# Designing a minibinder for a RUN domain-containing protein

The target is a RUN domain-containing protein.

Target sequence: MEVSVGESQIQRIIRDLKDAISELNREHKENGEPITDDNTNLYKCCLKLEYLLQFDQKEKTTFLGSRKDYWDYFCNCLAKVKGANDGIRFVKSIPELKTSLGKGRAFIRYSLVHQRLADTVQQCLMNEKLTSDWYYARSPLLKSHLGSDIVDHLYELNEVQFDLASRGHDLDATWPTFAR

Starting binder sequence: QMSREEYEMLMEIVKMLMEFFKAMAASTSSSDEKDYAEEMLHDLDDLREEINNKYQEEQEASQ

In silico complex, binder last:
């Protein structure tokens, strides 16, 4: 019967994600212009989504000891999915990206521009075996109700056009974390 | 500090390993083996990139 503090925080983050997405839809509808990198609600959307993708993520490293992140999870989930490799190849072609996290951010941006983000996340969450190899049980990605909510919210972004720079941003930089 | 010869040898070894796992992924009927091969290919591609980045950074620092 008791909801843990961690679960309450996660549900708040999911609601914040939904609110940011709703604002992006409203702005796009009213303005008729693509969403660009200077948009505050885009920034909020990306921060909330990244928080959810990193929550209770298992620690993994590359052969040379660099930290893995949700980029590597996406690559593993999508390796056998027909038509999913274009975004992965695009991100791998960006020589300025040095970290898994930076590549993950670039891949989210690519997915937003191509209206593939919701489908991508849905495909990954359907692979429950691989997802459990990457996340501990408290992750929203392993709770079907929460995962379904996240995907449903992300599908609203398919109505929004994005014009995001592929280069010129320091995507390897650390994002602020949410305190709780 | 990595010499050019060491760099070239490491890149060739990684290439050979990637070719091995590409062949495994293409030929296997086992879903588990295909998953393992695809995961190894991703990790080896990361290794290739990390070796290249490390070598290039060392060359630039030496000017």
């Amino acid at each position: 019967m008791e909801v843990s503090v961690g679960e309450s925080q996660i549900q708040r983050i999911i609601r914040d994600l939904k609110d940011a997405i709703s604002e992006l839809n409203r702005e796009h509808k009213e303005n008729g212009e693509p969403i660009t990198d200077d948009n505050t609600n885009l920034y909020k959307c990306c921060l909330k989504l990244e928080y959810l993708l990193q929550f209770d993520q298992k620690e993994k490293t590359t052969f040379l000891g660099s930290r893995k992140d949700y980029w590597d999870y996406f690559c593993n989930c999508l390796a056998k999915v027909k038509g999913a490799n274009d975004g992965i190849r695009f991100v791998k072609s960006i020589p300025e990206l040095k970290t898994s996290l930076g590549k993950g951010r670039a891949f989210i941006r690519y997915s937003l521009v191509h209206q593939r983000l919701a489908d991508t996340v849905q495909q990954c969450l359907m692979n429950e075996k691989l997802t459990s190899d990457w996340y501990y049980a408290r992750s929203p990605l392993l709770k079907s109700h929460l995962g379904s909510d996240i995907v449903d919210h992300l599908y609203e972004l398919n109505e929004v056009q994005f014009d995001l720079a592929s280069r010129g941003h320091d995507l390897d930089a650390t994002w602020p974390t949410f305190a709780r | 500090q990595m010499s050019r010869e060491e760099y070239e040898m490491l890149m060739e070894i990684v290439k050979m390993l990637m070719e091995f796992f590409k062949a495994m992924a293409a030929s296997t009927s086992s879903s588990d083996e295909k998953d393992y091969a695809e995961e190894m290919l991703h990790d080896l591609d990361d290794l290739r990139e990390e070796i290249n980045n490390k070598y290039q950074e060392e060359q630039e620092a030496s000017q």

Every structure and binding verdict here comes from computation rather than experiment.

## Along the binder's second helix

Problem: What's the binding verdict on E39M with E50Y?

Solution: Unfavorable: weaker predicted binding. Binder E50 hydrogen-bonds to target T62 and S66 and rests against T62 and L64. Tyrosine keeps only the L64 contact, perhaps because its bulky ring cannot meet those hydroxyls as a carboxylate does. Binder position 39 only grazes the target before and after, and a new salt bridge from binder E57 to target K98 does not rescue the pair. The starting design remains the incumbent, the best so far, on which each new design is built.

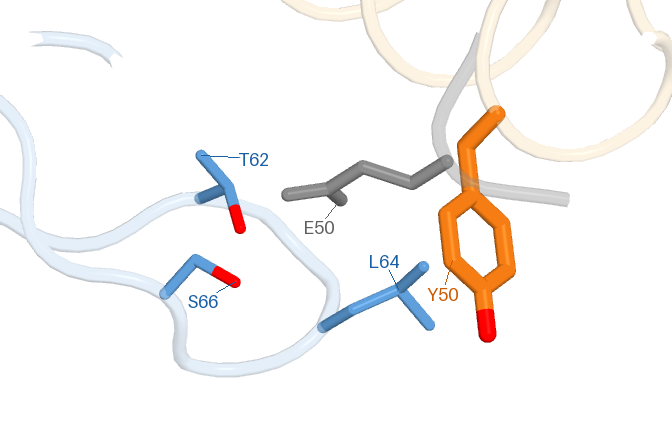
Binder swap E50Y beside target T62, L64 and S66, with the old side chain gray, the new one orange and target residues blue. Throughout, dashed lines are the polar contacts of just the one model drawn; a bond that most other predictions lack is treated as absent in the text.

Problem: Should the design with E38K, H42Y and D43P be considered a gain-of-binding variant?

Solution: No, it is predicted to lose binding heavily. In the incumbent, binder E38 lies against target A79, binder H42 hydrogen-bonds to target D72, and binder D43 pairs with target K68. The variant cannot be placed reliably, so its contacts are unknown. Proline lacks a backbone NH and may disrupt the helix, though the other swaps could contribute. The incumbent stays.

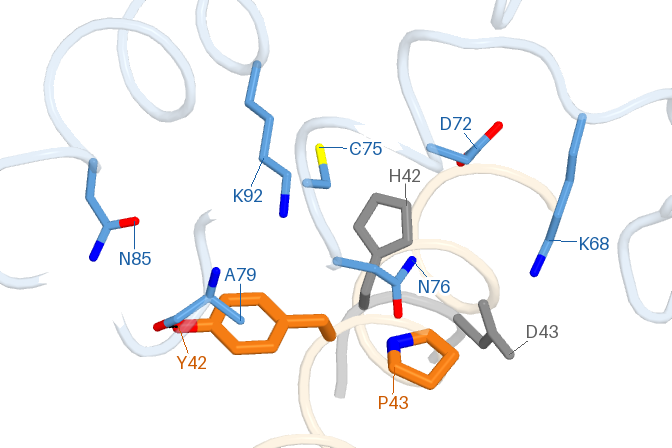
Binder swaps H42Y and D43P, with target residues including K68, D72, C75 and K92.

Problem: Is E39Q harmful or helpful?

Solution: Harmful, the prediction suggests, so it is dropped. Glutamate and glutamine both just brush target N76 and L130, leaving the loss unexplained by contacts. Since the two are similar in size, the negative charge may matter.

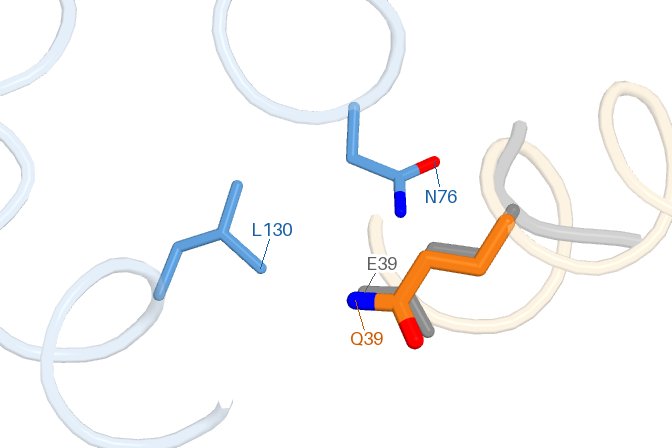
Binder swap E39Q near target N76 and L130.

Problem: Are E38W and N53D together expected to increase the binder's affinity for the target?

Solution: No; no real change is expected. Tryptophan keeps the glutamate's contact with target A79 and extends to K80. Binder N53 hardly reaches target K98, whereas aspartate forms a salt bridge with it. Exposed charges are already well solvated, which may limit the value of that pairing. Neither swap is kept.

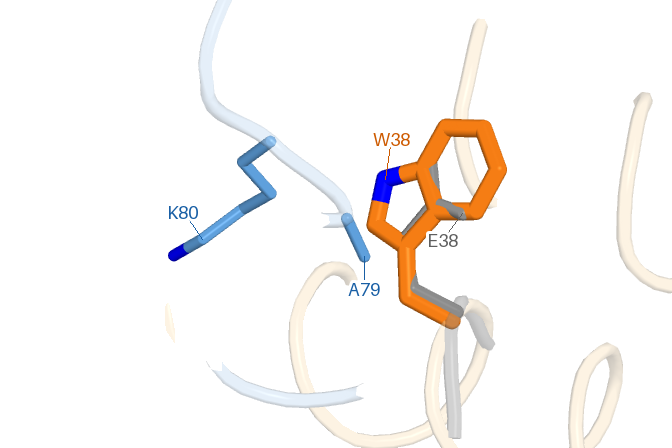
Binder swap E38W beside target A79 and K80.

Problem: Can I order E38D with H42P without worrying about losing binding?

Solution: No, predicted binding drops sharply, and the incumbent stands. Binder E38 had touched target A79, while binder H42 hydrogen-bonded to target D72 and leaned on C75. No dependable bound arrangement emerges after the swaps. Proline both removes the imidazole and interrupts the helix's backbone hydrogen bonds, a plausible cause that cannot be separated from E38D.

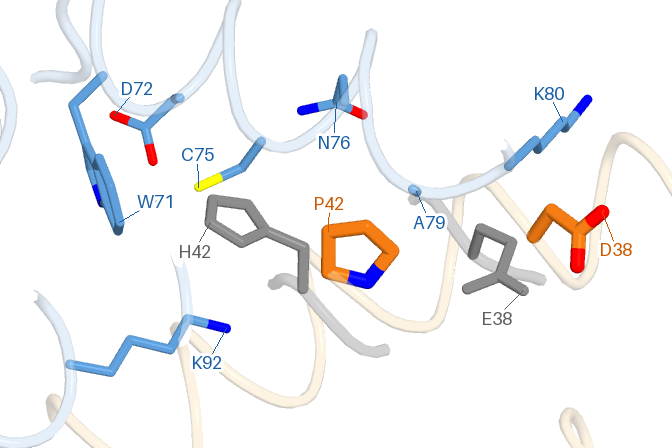
Binder swaps H42P and E38D, with target residues including D72, C75, A79 and K80.

Problem: What's the binding verdict on D35Q?

Solution: Favorable: stronger predicted binding. Binder D35 forms a salt bridge with target K80. The longer, neutral glutamine lies against that lysine and hydrogen-bonds to the backbone of target N76. Its amide can donate a hydrogen bond where a carboxylate cannot, which may explain the gain. Elsewhere, binder S31 gains a hydrogen bond to target K80, and binder D32 loses its salt bridge to target K129. D35Q joins the incumbent.

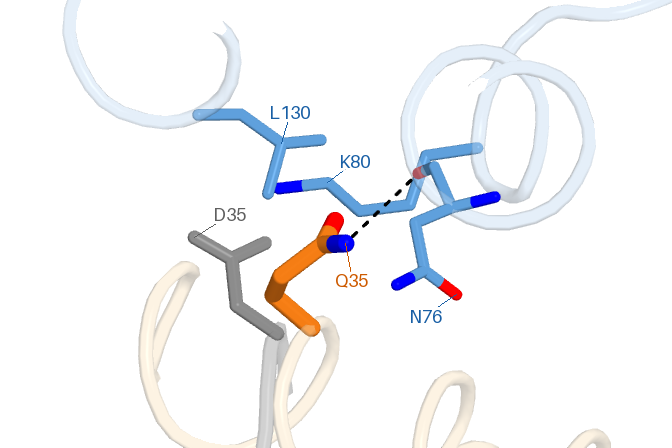
Binder swap D35Q among target N76, K80 and L130.

## Around target F63 and the lysines

Problem: Should E39I with D43E be considered a gain-of-binding variant?

Solution: No, it loses much of its modelled binding and is set aside. Binder position 39 touches target N76 either way. Binder E43 keeps the aspartate's salt bridge to target K68 but gives up target F63, as does binder M40. Binder Q35 trades its bond to the target N76 backbone for one to target K80, which binder K34 no longer touches. These scattered changes suggest that the helix sits differently, even with the charge at 43 conserved.

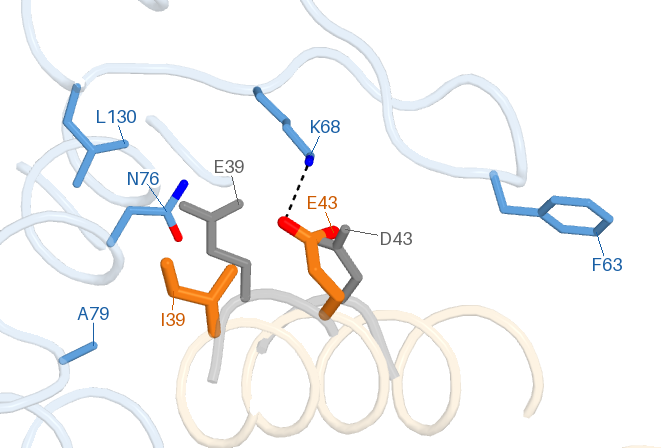
Binder swaps D43E and E39I, with target F63, K68, N76, A79 and L130.

Problem: Is the pair E38H and L44Y harmful or helpful?

Solution: Helpful, according to the prediction, and both enter the incumbent. Histidine lies against target A79 and K80, where glutamate rested only on A79. Tyrosine takes over leucine's contact with target F63, while binder M40 loses its own. Pairing two aromatic rings may suit this loop. Neither swap can take sole credit, and tryptophan at 38 reached the same target residues in a design with no net gain.

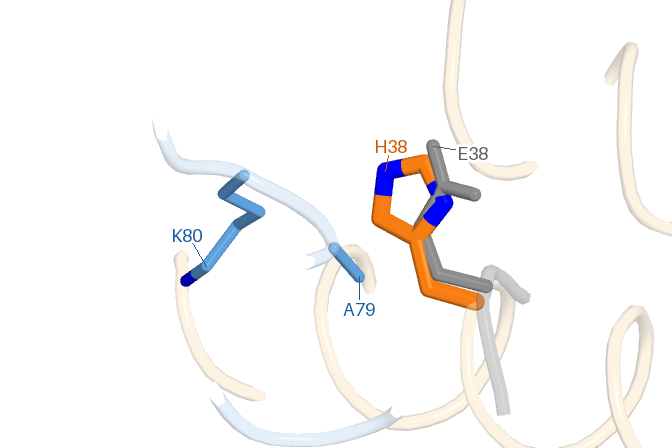
Binder swap E38H next to target A79 and K80.

Problem: Is E49D expected to increase affinity for the target?

Solution: No; affinity is expected to stay about level. Binder E49 forms a salt bridge with target K103, which the shorter aspartate scarcely reaches. Binder E50 also stops resting against target T62. That salt bridge therefore seems to contribute little. The incumbent keeps E49.

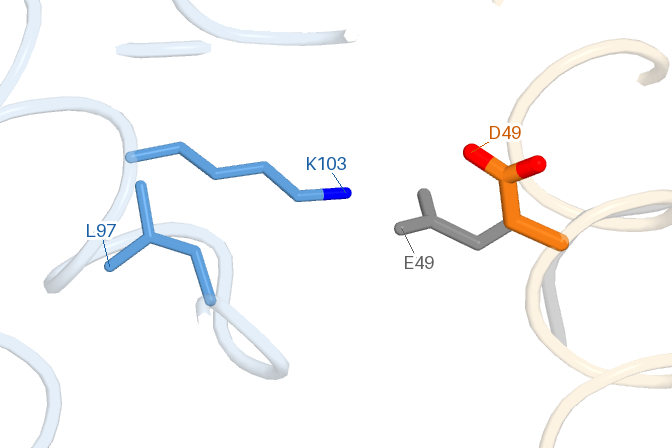
Binder swap E49D near target L97 and K103.

## Toward the ends of the second helix

Problem: Can I order I51L with E58Q without worrying about losing binding?

Solution: Yes, predicted binding holds steady. Neither original residue has a lasting contact with the target. Afterward, binder L51 just skims target L64 and binder Q58 remains uninvolved, consistent with mild swaps at the periphery. Neither is carried forward.

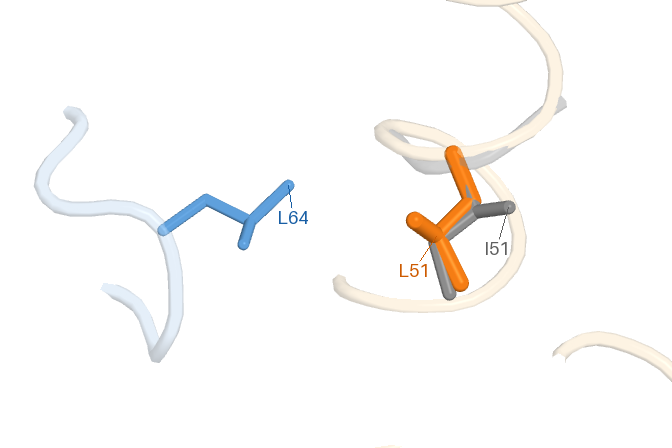
Binder swap I51L beside target L64.

Problem: What's the binding verdict on M18T, K54I and Y55L together?

Solution: Unfavorable: weaker computed binding, so the incumbent stays. None of the original residues, including M18 on the binder's first helix, steadily engages the target, and of the replacements only I54 grazes target L64. Yet binder D43 and Y44 both lose contact with target F63. The swaps may act indirectly, by altering how the binder's helices sit together.

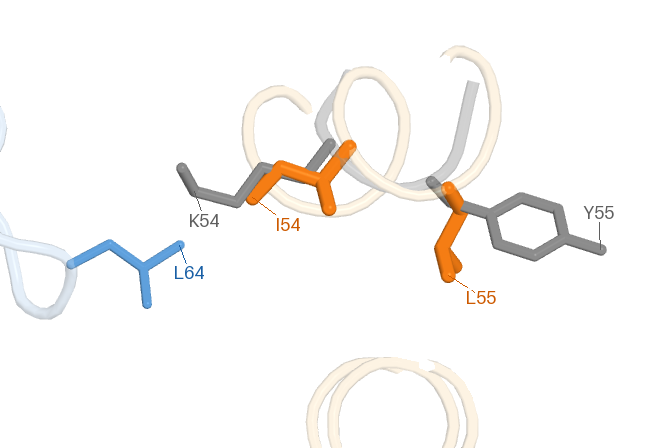
Binder swaps K54I and Y55L, with target L64.

Problem: Should K34E with Q56E be considered a gain-of-binding variant?

Solution: No, the predicted effect is neutral. Reversing the charge beside target K80 might look attractive, but binder E34 simply lies against it as K34 did, without a salt bridge. Binder position 56 has no persistent contact in either form. The incumbent is unchanged.

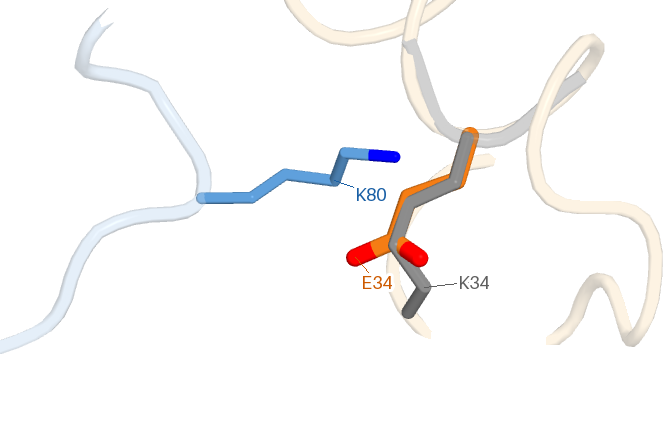
Binder swap K34E next to target K80.

## Target D72 and the loop from T62 to K68

Problem: Is the combination of M11I, K34E and D46T harmful or helpful?

Solution: Helpful, as modelled, and all three enter the incumbent. Binder D46 holds a negative charge close to target D72, whereas neutral threonine settles against target T62. Binder position 11 stays off the interface, and position 34 still touches target K80. Binder N53 gains packing against target K98, while binder Q35 slips off target K80 and binder H42 loses a hydrogen bond to target K92. Relief of charge repulsion is a reasonable inference, but D46T is not tested alone.

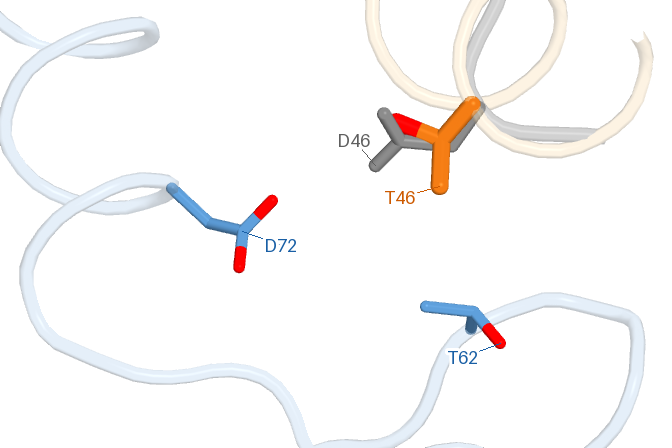
Binder swap D46T with target T62 and D72.

Problem: Is H42F expected to increase the binder's affinity?

Solution: No; a decrease is expected. Histidine hydrogen-bonds to target D72 and touches C75. Phenylalanine spreads across target W71, D72, C75 and K92 but cannot make that bond, and binder N53 loses its packing against target K98. Broader nonpolar contact apparently fails to replace a polar partner for the aspartate. Binder H42 stays.

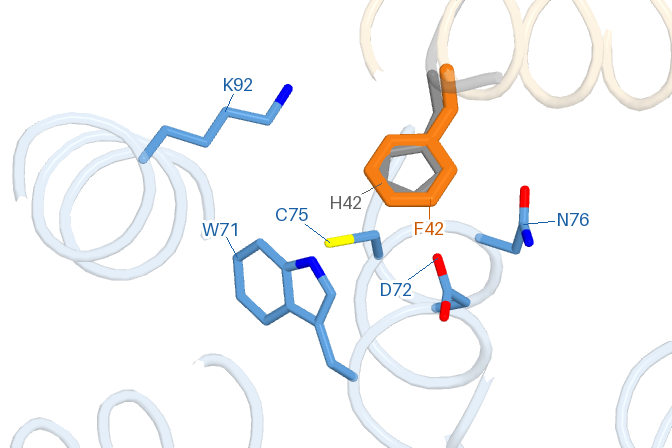
Binder swap H42F among target W71, D72, C75, N76 and K92.

Problem: Can I order E34D, L47E and E50A together without worrying about losing binding?

Solution: No, binding is predicted to drop. Binder L47 nestles against target F63 and L64. Glutamate there still touches L64 and hydrogen-bonds to target T62 and the backbone of F63 and L64. Alanine forfeits binder E50's hydrogen bonds to target T62 and S66, and binder D43 loses target F63. Those losses may outweigh the additions, which include a salt bridge from binder D34 to target K80 and wider packing by binder H42. None of the swaps is kept.

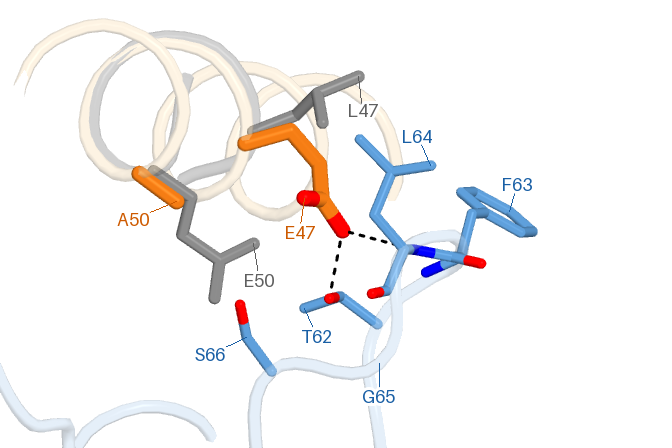
Binder swaps L47E and E50A along target T62, F63, L64, G65 and S66.

Problem: What's the binding verdict on E39D with D43W?

Solution: Unfavorable: much weaker predicted binding. Tryptophan still touches target F63 but cannot reproduce the aspartate's salt bridge to target K68. Shortening binder E39 leaves only a glancing contact with target N76. Binder Y44 and N53 lose their packing against target F63 and K98 respectively, although binder H42 regains its bond to target K92. Lost charge pairing and added bulk may both contribute. The incumbent stands.

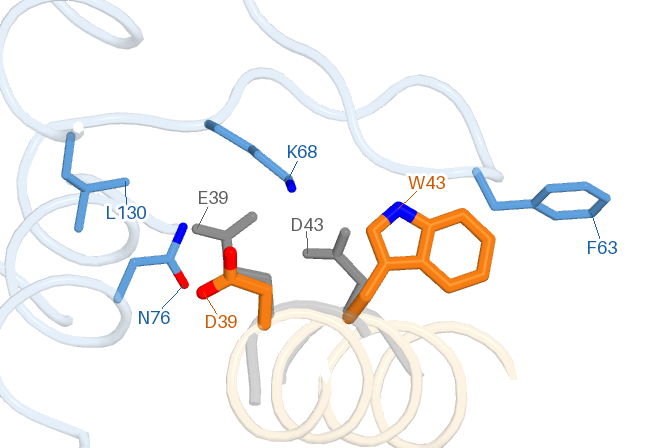
Binder swaps D43W and E39D, with target F63, K68, N76 and L130.

Problem: Should L47R be considered a gain-of-binding variant?

Solution: No, a large loss of binding is predicted. Leucine fits against the hydrophobic side chains of target F63 and L64, while the arginine variant has no trustworthy placement from which to read contacts. A long, positively charged side chain probably suits this patch poorly. Binder L47 is retained.

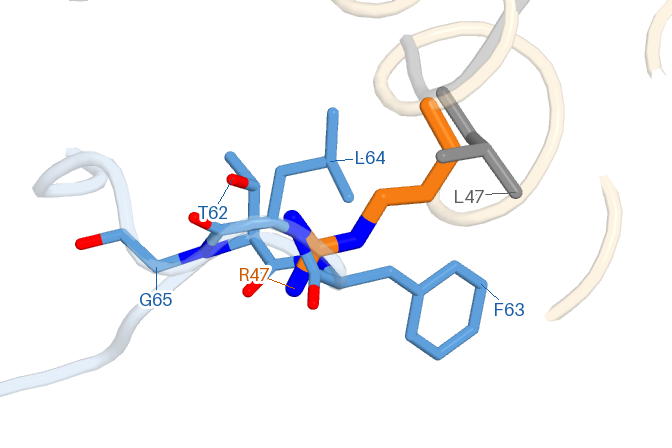
Binder swap L47R laid onto the earlier design's pose, beside target T62, F63, L64 and G65.

## What this target wants from a binder

The best design overall carries M11I, K34E, D35Q, E38H, L44Y and D46T. Its predicted binding is far better than the starting design's, and its interface is modelled with confidence.

Final binder sequence: QMSREEYEMLIEIVKMLMEFFKAMAASTSSSDEEQYAHEMLHDYDTLREEINNKYQEEQEASQ

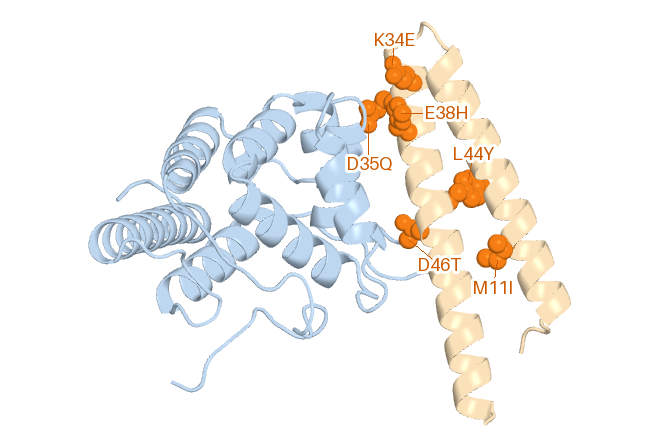
The whole final complex, with the target pale blue, the binder pale orange and side chains that differ from the start as orange spheres.

The predictions favor a continuous second helix that presents nonpolar surface to target F63 and L64. Leucine at binder position 47 is well supported, and tyrosine at 44 belongs to an improved pair. Around that patch, they favor specific polar partners: binder D43 for target K68, binder E50 for target T62 and S66, and binder H42 for target D72. The case for histidine rests on a single swap, while those for positions 43 and 50 come from combined swaps.

Near target N76, A79 and K80, the predictions favor a binder glutamine at 35 that reaches the target backbone, and glutamate at 39. Histidine at binder position 38 and a small, neutral threonine at 46 also fit, though neither effect is isolated. Salt bridges to target K98 and K103 appear to matter little.

The predictions argue against proline within the binding helix, a charged residue at binder position 47, a purely nonpolar ring at 42 and, less certainly, larger side chains at 43 or an acid at 46. Even swaps outside the interface deserve a check for lost contact with target F63.